The target is a bacterial plasmid stabilization protein.

Target sequence: MFQLIFTESYFKKEKTFLKKHNELTDKYKNILKLLELNPNHPSLKLHKLQGKFQDKYAISLTYSYRILLSFAVVENEILLIDIGNHEDVY

Starting binder, a nanobody (both chains are numbered sequentially): EVQLVESGGGLVQPGGSLRLSCAASGFTLDDYQISWVRQAPGKGLEWVSYIRPPIDYTNYADSVKGRFTISRDNSKNTLYLQMNSLRAEDTASYYCARYSYETFGLDVWGQGTLVTVSS

Predicted structure:
Amino acid sequence: MFQLIFTESYFKKEKTFLKKHNELTDKYKNILKLLELNPNHPSLKLHKLQGKFQDKYAISLTYSYRILLSFAVVENEILLIDIGNHEDVY
Amino acid sequence: EVQLVESGGGLVQPGGSLRLSCAASGFTLDDYQISWVRQAPGKGLEWVSYIRPPIDYTNYADSVKGRFTISRDNSKNTLYLQMNSLRAEDTASYYCARYSYETFGLDVWGQGTLVTVSS
Repeated sequence: MFQLIFTESYFKKEKTFLKKHNELTDKYKNILKLLELNPNHPSLKLHKLQGKFQDKYAISLTYSYRILLSFAVVENEILLIDIGNHEDVY
Repeated sequence: EVQLVESGGGLVQPGGSLRLSCAASGFTLDDYQISWVRQAPGKGLEWVSYIRPPIDYTNYADSVKGRFTISRDNSKNTLYLQMNSLRAEDTASYYCARYSYETFGLDVWGQGTLVTVSS
């Protein structure tokens, strides 16, 4: 099981996102639980980003919205970096 | 001064219920992830549950899932742990602790409240 790491920056982005998209709250909770259990679960569509985002990953919240994250090498931890539509997250 | 104060522990029969409280002062509970952690006599710390804002995102250790419920009353700045179907192995000191955005660990702890489940 992975531990999710929430920075103050992510918390603010999360708050803003869910204020705009409160209908996604239950889906977001389910996505976080899946991420803790198995980040490779097919419904997350985990994929590695290229270029300047090397060692960064994205998962799908919906067709339009993504969560940006990274894995800590040493500690089985997932750092949550950003949330939003894929044009804004990258 | 940032503080957490637990209360509500006591002696209870197996199968019984108990509700623990964790009163916060010096900060707003709804700005932080808060955890319940327990320590059985002579054992190490065991994580029990957490709740985090801005949504009611909750998680539980498998050993308590379905029996324990974490909740928050923001008007009282107080965290709760409702414990149902208690078992002897739930006997422990129960602590609430605050997640740190600086260290990503638990930095503010209460003094604990003792729960004893015994016939």

All structures and effects on binding described here are computed predictions, not laboratory measurements.

## Design 1: Asp31→Glu/Tyr57→Pro

The binder's Asp31, in CDR1, grazes target Phe11 and Lys15, while its Tyr57, in CDR2, lies against target Lys29, Leu32 and Lys33 and hydrogen-bonds to Glu36. The variant's predicted grip on the target is looser than before. No reliable pose emerges. Proline may distort CDR2, but the two changes cannot be separated.

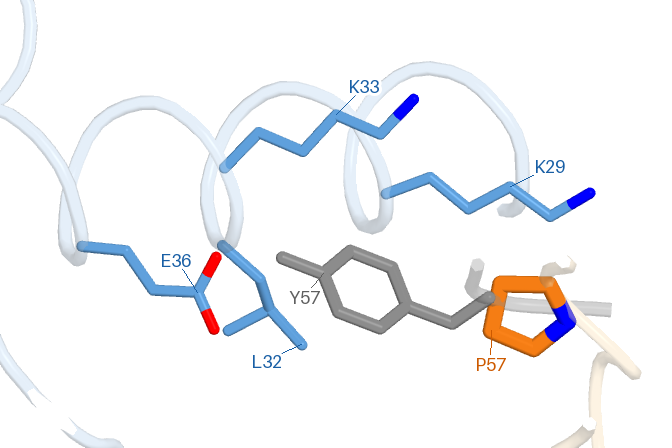
Tyr57→Pro near target Lys29, Leu32, Lys33 and Glu36, with the old side chain gray, the new one orange and target residues blue. Dashes in these pictures mark polar contacts in a single prediction; a bond that most other predictions lack is treated as absent in the text.

## Design 2: Asp56→Pro/Asn59→Asp

In CDR2, Asp56 brushes target Lys29 and Asn59 hydrogen-bonds to target Glu36. The paired changes severely compromise predicted affinity, and the binder cannot be placed with confidence. Aspartate may repel Glu36, or proline may strain the loop.

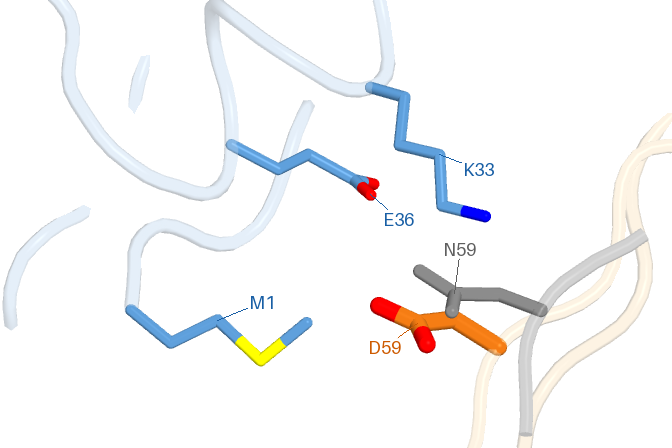
Asn59→Asp near target Met1, Lys33 and Glu36.

## Design 3: Tyr57→Asn

This change replaces the binder ring that meets target Lys29, Leu32, Lys33 and Glu36. Tyr57→Asn makes predicted binding stronger and becomes the baseline. Asn57 has no consistent partner, and binder Ile55 and Thr58 lose contact with target Leu18 and Lys33, respectively. The contacts do not explain the gain.

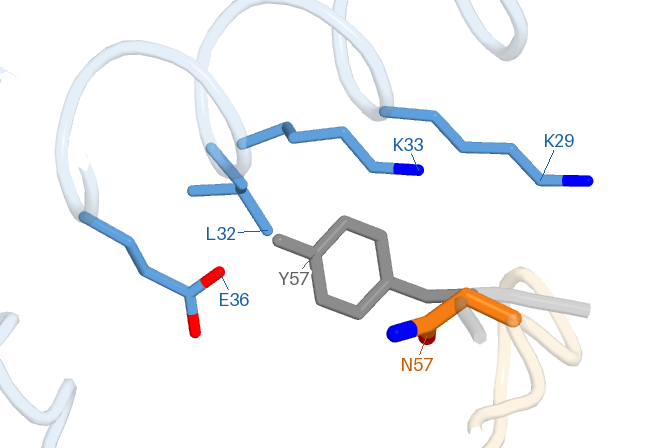
Tyr57→Asn near target Lys29, Leu32, Lys33 and Glu36.

## Design 4: Arg52→Tyr

In the starting complex, CDR2's Arg52 rests against target Phe6 and forms a salt bridge with Glu14. The binder bearing Arg52→Tyr is predicted to stick far worse than the baseline. Its pose is uncertain. Tyrosine trades a flexible, charged chain for a rigid ring, which this version of the loop may not accommodate.

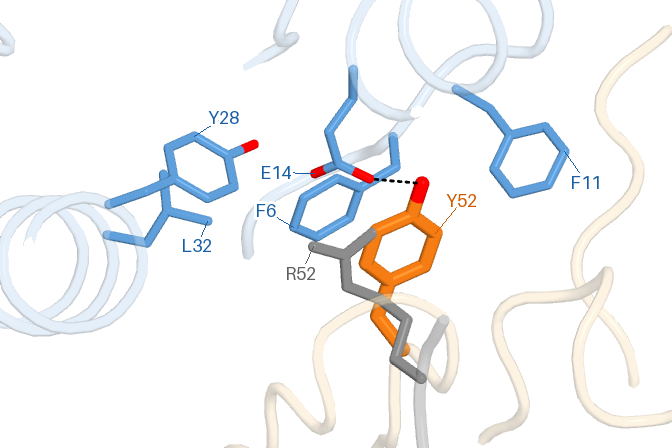
Arg52→Tyr near target Phe6, Phe11, Glu14, Tyr28 and Leu32.

## Design 5: Tyr99→Arg

Tyr99, in CDR3, hydrogen-bonds to the backbone of target Phe6. Once Tyr99→Arg is in the sequence, affinity is expected to be lower. Arg99 bonds to target Gln3 instead and binder Tyr50 bonds to Glu36, but binder Tyr101 leaves target Phe11. A ring at position 99 may seat CDR3 better.

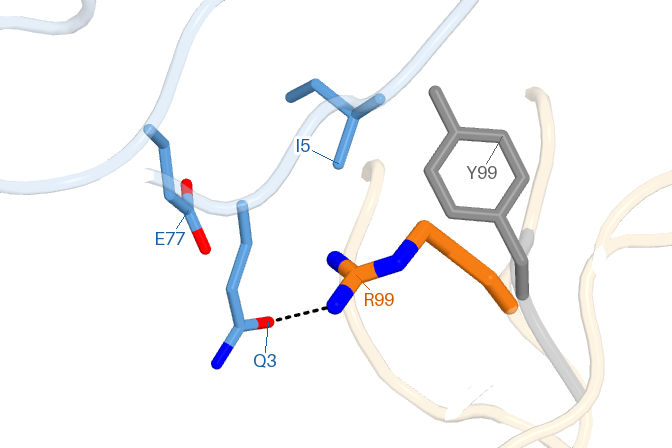
Tyr99→Arg near target Gln3, Ile5 and Glu77, with the old binder laid onto the new pose.

## Design 6: Pro54→Tyr

CDR2's Pro54 sits against Phe11, Glu14 and Lys15 on a target helix. In the modelled complex, the Pro54→Tyr variant is predicted to bind more favorably than the baseline, and it is carried forward.

Tyr54 covers target Phe11 and Lys15, plausibly because a broad ring suits both an aromatic neighbor and lysine's hydrocarbon stem. Binder Tyr50 gains a hydrogen bond to Glu36, Asn57 reaches Lys29, and Tyr99 settles against Phe6. Binder Arg52 loses its salt bridge to Glu14, which therefore seems dispensable here.

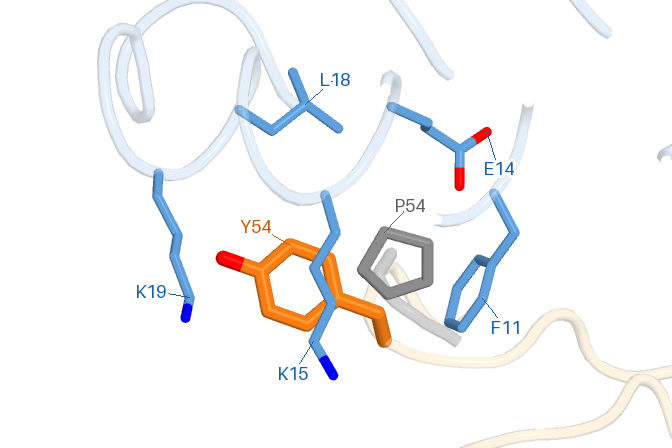
Pro54→Tyr near target Phe11, Glu14, Lys15, Leu18 and Lys19.

## Design 7: Arg52→Tyr/Asn57→Val

Binder Arg52 now contacts target Phe6, and Asn57 contacts target Lys29. The variant's modelled grip is looser than before.

Tyr52 lies among target Leu4, Phe6 and Glu36, hydrogen-bonding to Glu36 and the Leu4 backbone. Val57 meets target Lys29 and Lys33, and binder Asp31 forms a salt bridge with Lys15. However, binder Ile55 loses its backbone hydrogen bond to Lys29, and Tyr99 releases Phe6. These losses may outweigh the gains, though neither change can be singled out.

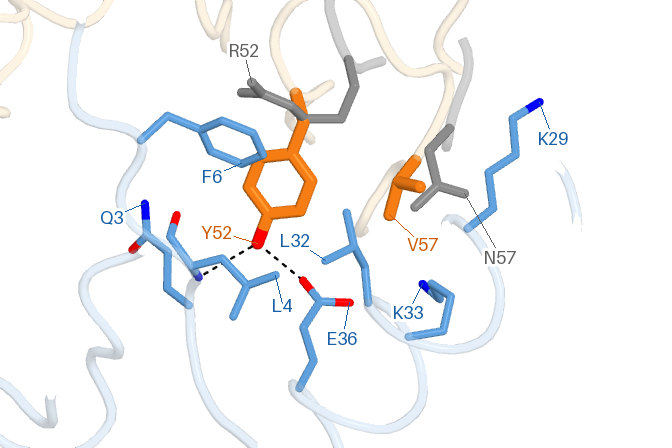
Arg52→Tyr/Asn57→Val near target Leu4, Phe6, Lys29, Lys33 and Glu36.

## Design 8: Arg52→Tyr/Asn59→Leu

In the baseline, binder Arg52 leans on target Phe6 and Asn59 hydrogen-bonds to target Glu36. The pair boosts predicted affinity and joins Tyr54 and Asn57 in the new baseline.

Tyr52 fits against target Phe6, Glu14 and Leu32 and hydrogen-bonds to Glu14, while Leu59 meets target Met1, Gln3 and Glu36. Binder Gln33 engages Phe6 and the Leu4 backbone, and framework Trp47 reaches Gln3, although Tyr99 leaves Phe6. A closer fit along the target's N-terminal strand probably helps. Since Tyr52 appears in weaker predicted binders too, its value seems to depend on its neighbors, and neither change earns the credit alone.

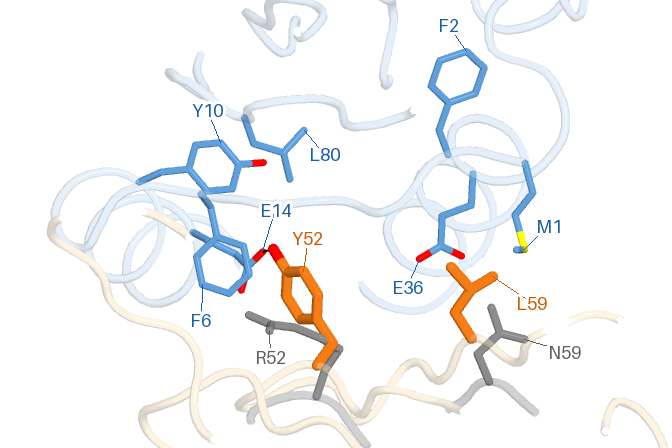
Arg52→Tyr/Asn59→Leu near target Met1, Phe6, Tyr10, Glu14 and Glu36.

## Design 9: Asp31→Ala

The binder's Asp31 lies at the fringe of the interface, just reaching target Phe11 and Lys15. Asp31→Ala makes predicted binding much weaker, with no dependable pose. Such faint contacts do not account for the drop, although aspartate may shape CDR1 or attract Lys15 from a distance.

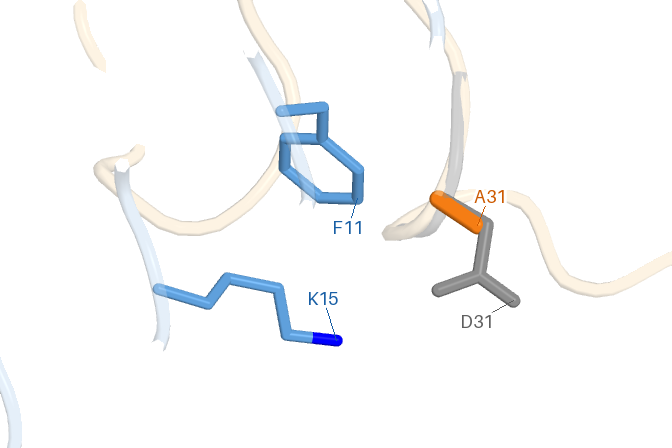
Asp31→Ala near target Phe11 and Lys15, with the variant laid onto the earlier design's pose.

## Design 10: Leu59→Glu

Binder Leu59 nestles among target Met1, Gln3 and Glu36. The binder bearing Leu59→Glu is expected to stick far worse than the baseline.

Glu59 forms a salt bridge with target Lys33 but sits close to the like-charged Glu36 and misses Gln3. Binder Gln33 and Trp47 also lose their hold on the target strand. Losing leucine's fit is the likely cost, perhaps compounded by repulsion.

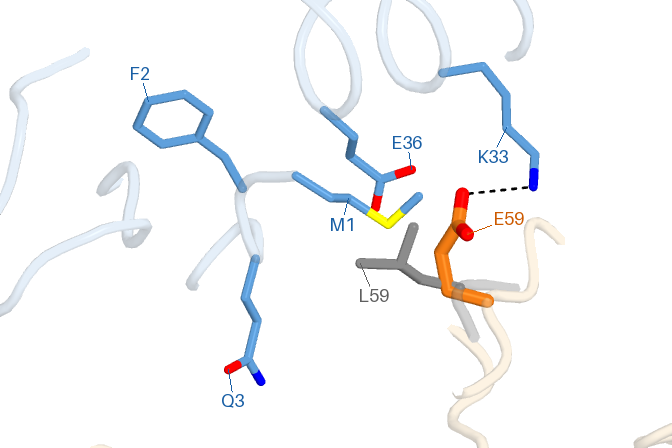
Leu59→Glu near target Met1, Gln3, Lys33 and Glu36.

## Design 11: Thr58→Ile

CDR2's Thr58 makes only glancing contact with target Glu36. With Thr58→Ile in the sequence, predicted affinity is much lower and the pose is unresolved. Contacts offer no explanation, but the larger, nonpolar side chain may disturb the binder's own structure.

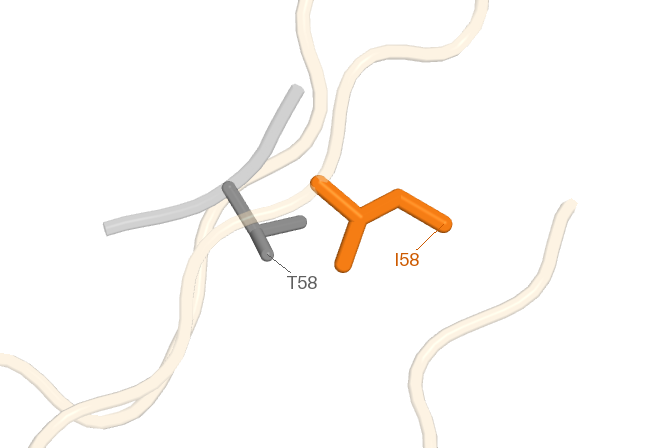
Thr58→Ile, with no target residue close enough to be drawn.

## Design 12: Tyr50→Phe

CDR2's Tyr50 rests against target Gln3 and hydrogen-bonds to Glu36 and the Leu4 backbone. In complex with the target, the Tyr50→Phe variant is computed to bind far less favorably than the baseline.

Phe50 keeps the Gln3 contact but loses the hydrogen bonds. Binder Tyr52 shifts from target Glu14 toward Leu4 and Glu36, and Trp47 leaves Gln3. Because only a hydroxyl is removed, that group probably anchors this part of the interface.

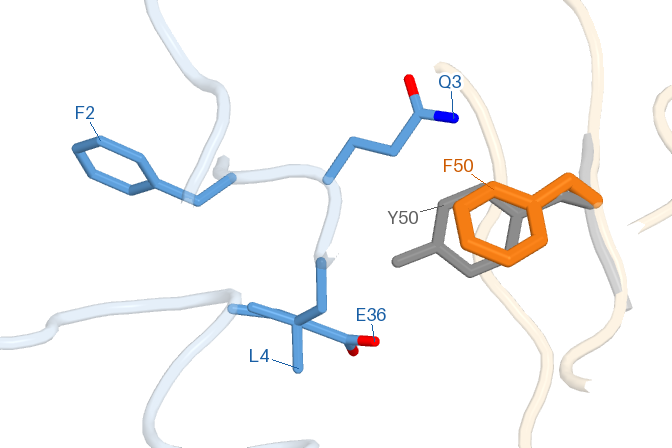
Tyr50→Phe near target Phe2, Gln3, Leu4 and Glu36.

## Design 13: Leu59→Gly

This change removes the binder side chain that meets target Met1, Gln3 and Glu36. The variant's computed grip is far looser than before.

Gly59 makes no lasting contact. Binder Gln33 loses target Phe6, Trp47 loses Gln3, and Tyr50 loses its bond to the Leu4 backbone. Glycine brings no charge, so the missing nonpolar bulk is a likely cause.

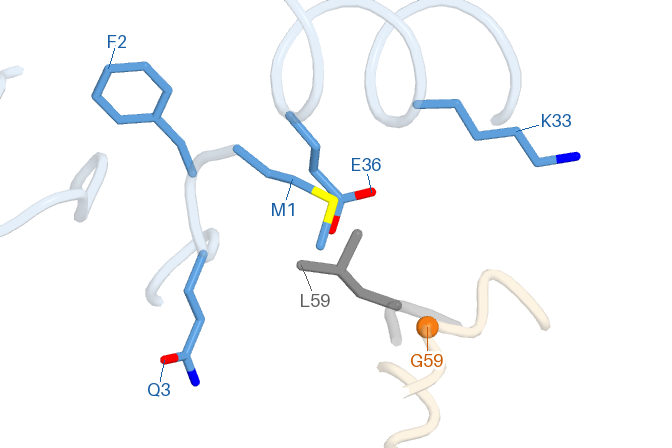
Leu59→Gly near target Met1, Gln3, Lys33 and Glu36.

## Design 14: Tyr99→Phe/Tyr101→Arg

In CDR3, Tyr99 hydrogen-bonds to target Gln3 and touches Ile5, while Tyr101 lies along target Phe6, Thr7 and Glu8. The pair sharply compromises predicted affinity, and no convincing complex forms. The lost hydroxyl at 99, the lost ring at 101, or both could be responsible.

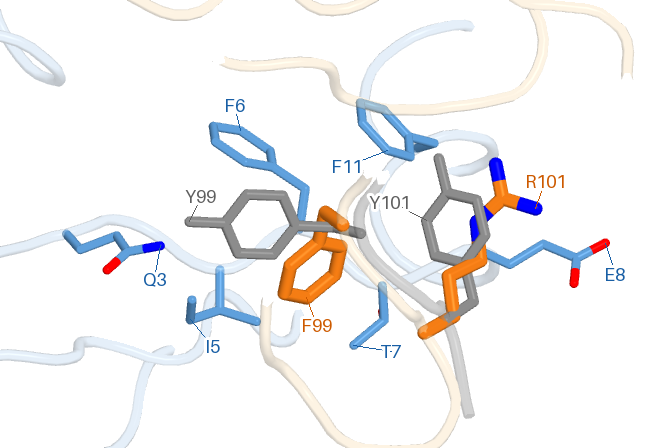
Tyr99→Phe/Tyr101→Arg near target Gln3, Ile5, Phe6, Thr7 and Glu8.

## Design 15: Tyr101→Trp

Binder Tyr101 spans Phe6, Thr7 and Glu8, where the target strand leads into a helix. Tyr101→Trp makes modelled binding much weaker.

Trp101 retains Thr7 and Glu8, but both it and binder Phe104 lose target Phe6, and binder Tyr52 parts from Glu14. The larger ring apparently fits poorly, so aromatic character alone seems insufficient.

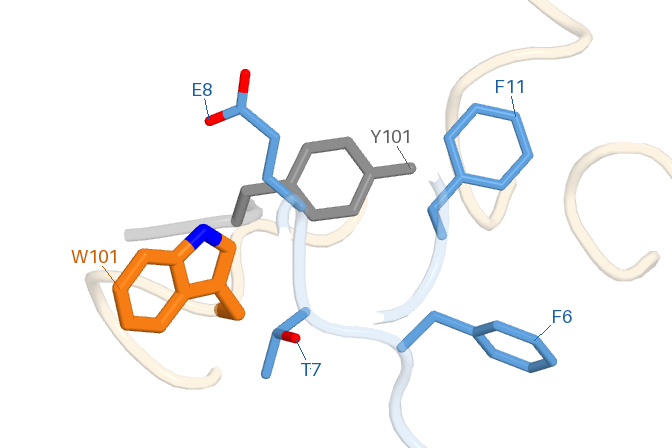
Tyr101→Trp near target Phe6, Thr7, Glu8 and Phe11.

## Design 16: Tyr101→Leu

Leucine here replaces the binder ring lying over target Phe6, Thr7 and Glu8. The binder bearing Tyr101→Leu is predicted to stick far worse than the baseline and has no trustworthy pose. Together with the tryptophan result, this suggests a need for tyrosine's particular shape or hydroxyl.

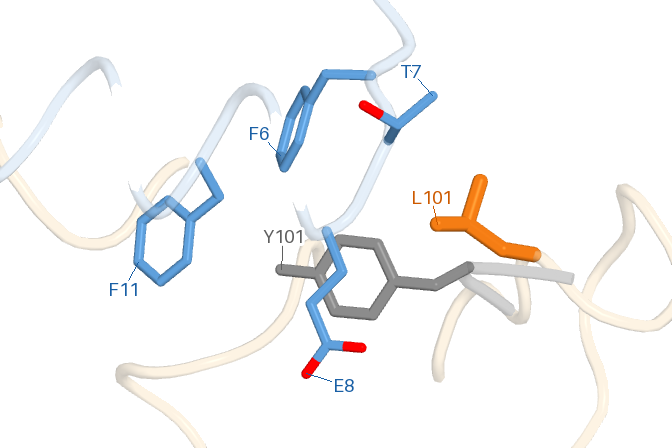
Tyr101→Leu near target Phe6, Thr7, Glu8 and Phe11, with the variant laid onto the earlier design's pose.

## Design 17: Leu59→Ile

Binder Leu59, in contact with target Met1, Gln3 and Glu36, is exchanged for its isomer. Once Leu59→Ile is in place, expected affinity is much lower.

Ile59 only skims Met1 and Glu36, and binder Gln33, Trp47 and Tyr50 lose contacts as they do with glycine. Isoleucine is similarly hydrophobic but branches nearer the backbone, so leucine's shape probably matters.

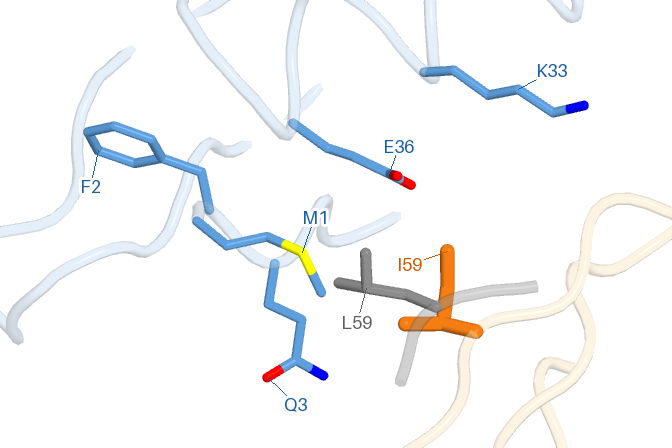
Leu59→Ile near target Met1, Gln3, Lys33 and Glu36.

## Design 18: Tyr54→Lys/Tyr99→Gln

Binder Tyr54 covers target Phe11, Lys15 and Leu18, while Tyr99 touches target Ile5 and bonds to Gln3. This variant is predicted to bind far less favorably than the baseline, without a credible pose. Both positions lose a ring, and Lys54 might repel target Lys15, but the effects cannot be disentangled.

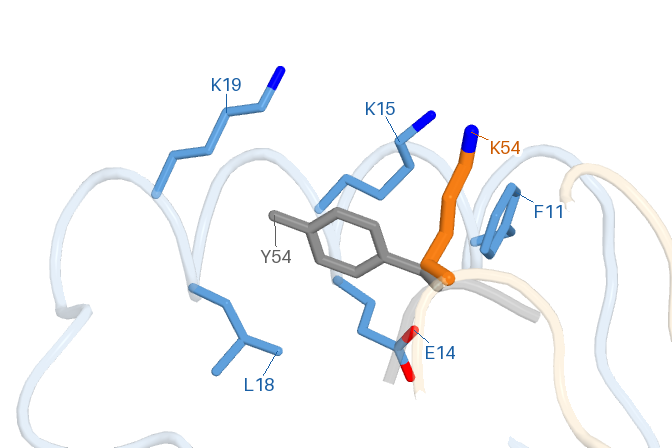
Tyr54→Lys near target Phe11, Glu14, Lys15, Leu18 and Lys19, with the variant laid onto the earlier design's pose.

## Design 19: Phe104→Val

CDR3's Phe104 lies against target Ile5, Phe6, Thr7 and Leu79. The variant's predicted grip is far looser than before.

Val104 has no stable target contact, and binder Tyr99 loses its bond to Gln3, although Trp47 gains Met1. Valine is probably too short to reach this largely hydrophobic patch.

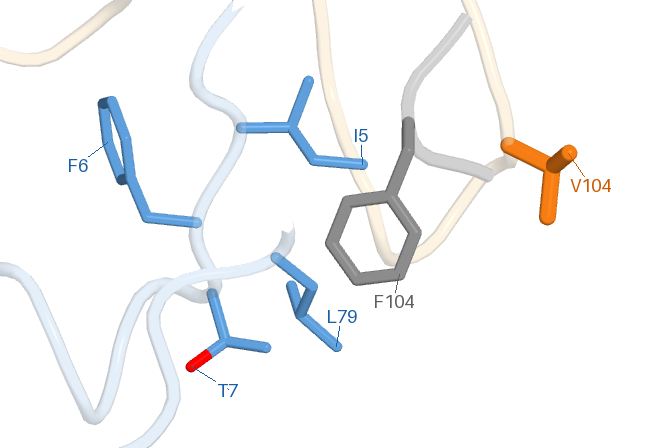
Phe104→Val near target Ile5, Phe6, Thr7 and Leu79.

## Final design and target preferences

The best design overall is Design 8, which carries Arg52→Tyr/Pro54→Tyr/Tyr57→Asn/Asn59→Leu. It is predicted to bind far better than the starting nanobody, with a confidently modelled interface.

Final sequence: EVQLVESGGGLVQPGGSLRLSCAASGFTLDDYQISWVRQAPGKGLEWVSYIYPYIDNTLYADSVKGRFTISRDNSKNTLYLQMNSLRAEDTASYYCARYSYETFGLDVWGQGTLVTVSS

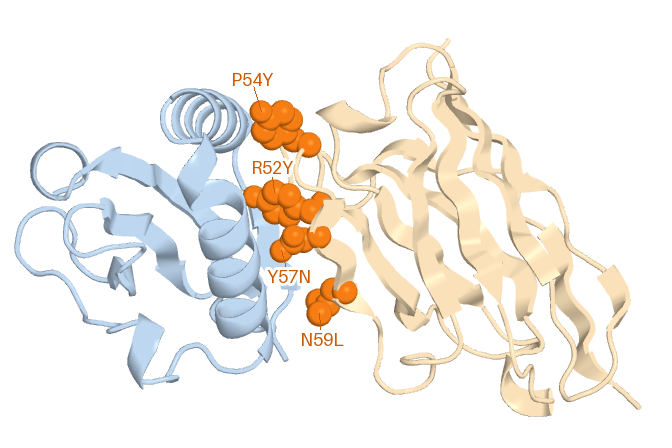
The final complex, with the target pale blue, the binder pale orange and side chains that differ from the start as orange spheres.

The predictions favor a binder that covers the target's N-terminal strand and adjacent helices with closely fitting, mostly aromatic side chains. Along the strand, they favor binder Tyr50 with its hydroxyl bonding to Glu36 and the Leu4 backbone, Leu59 beside Met1 and Gln3, Tyr99 at Gln3 and Ile5, Tyr101 over Phe6 to Glu8, and Phe104 reaching Ile5 and Leu79. On the helices, they favor binder Tyr54 over Phe11, Lys15 and Leu18, and the small, polar Asn57 beside Lys29. Tyr52, between target Phe6 and Glu14, is favored only in the company of Tyr54 and Leu59. Binder Gln33, Trp47, Pro53 and Ile55 also contribute contacts but are untested.

The predictions argue against an acidic residue near target Glu36, a smaller side chain at binder position 104, and seemingly mild swaps at 50, 59 and 101. Proline at 56 or 57 is suspect, though never tested alone. Binder Asp31 and Thr58 appear worth keeping despite their marginal contact with the target.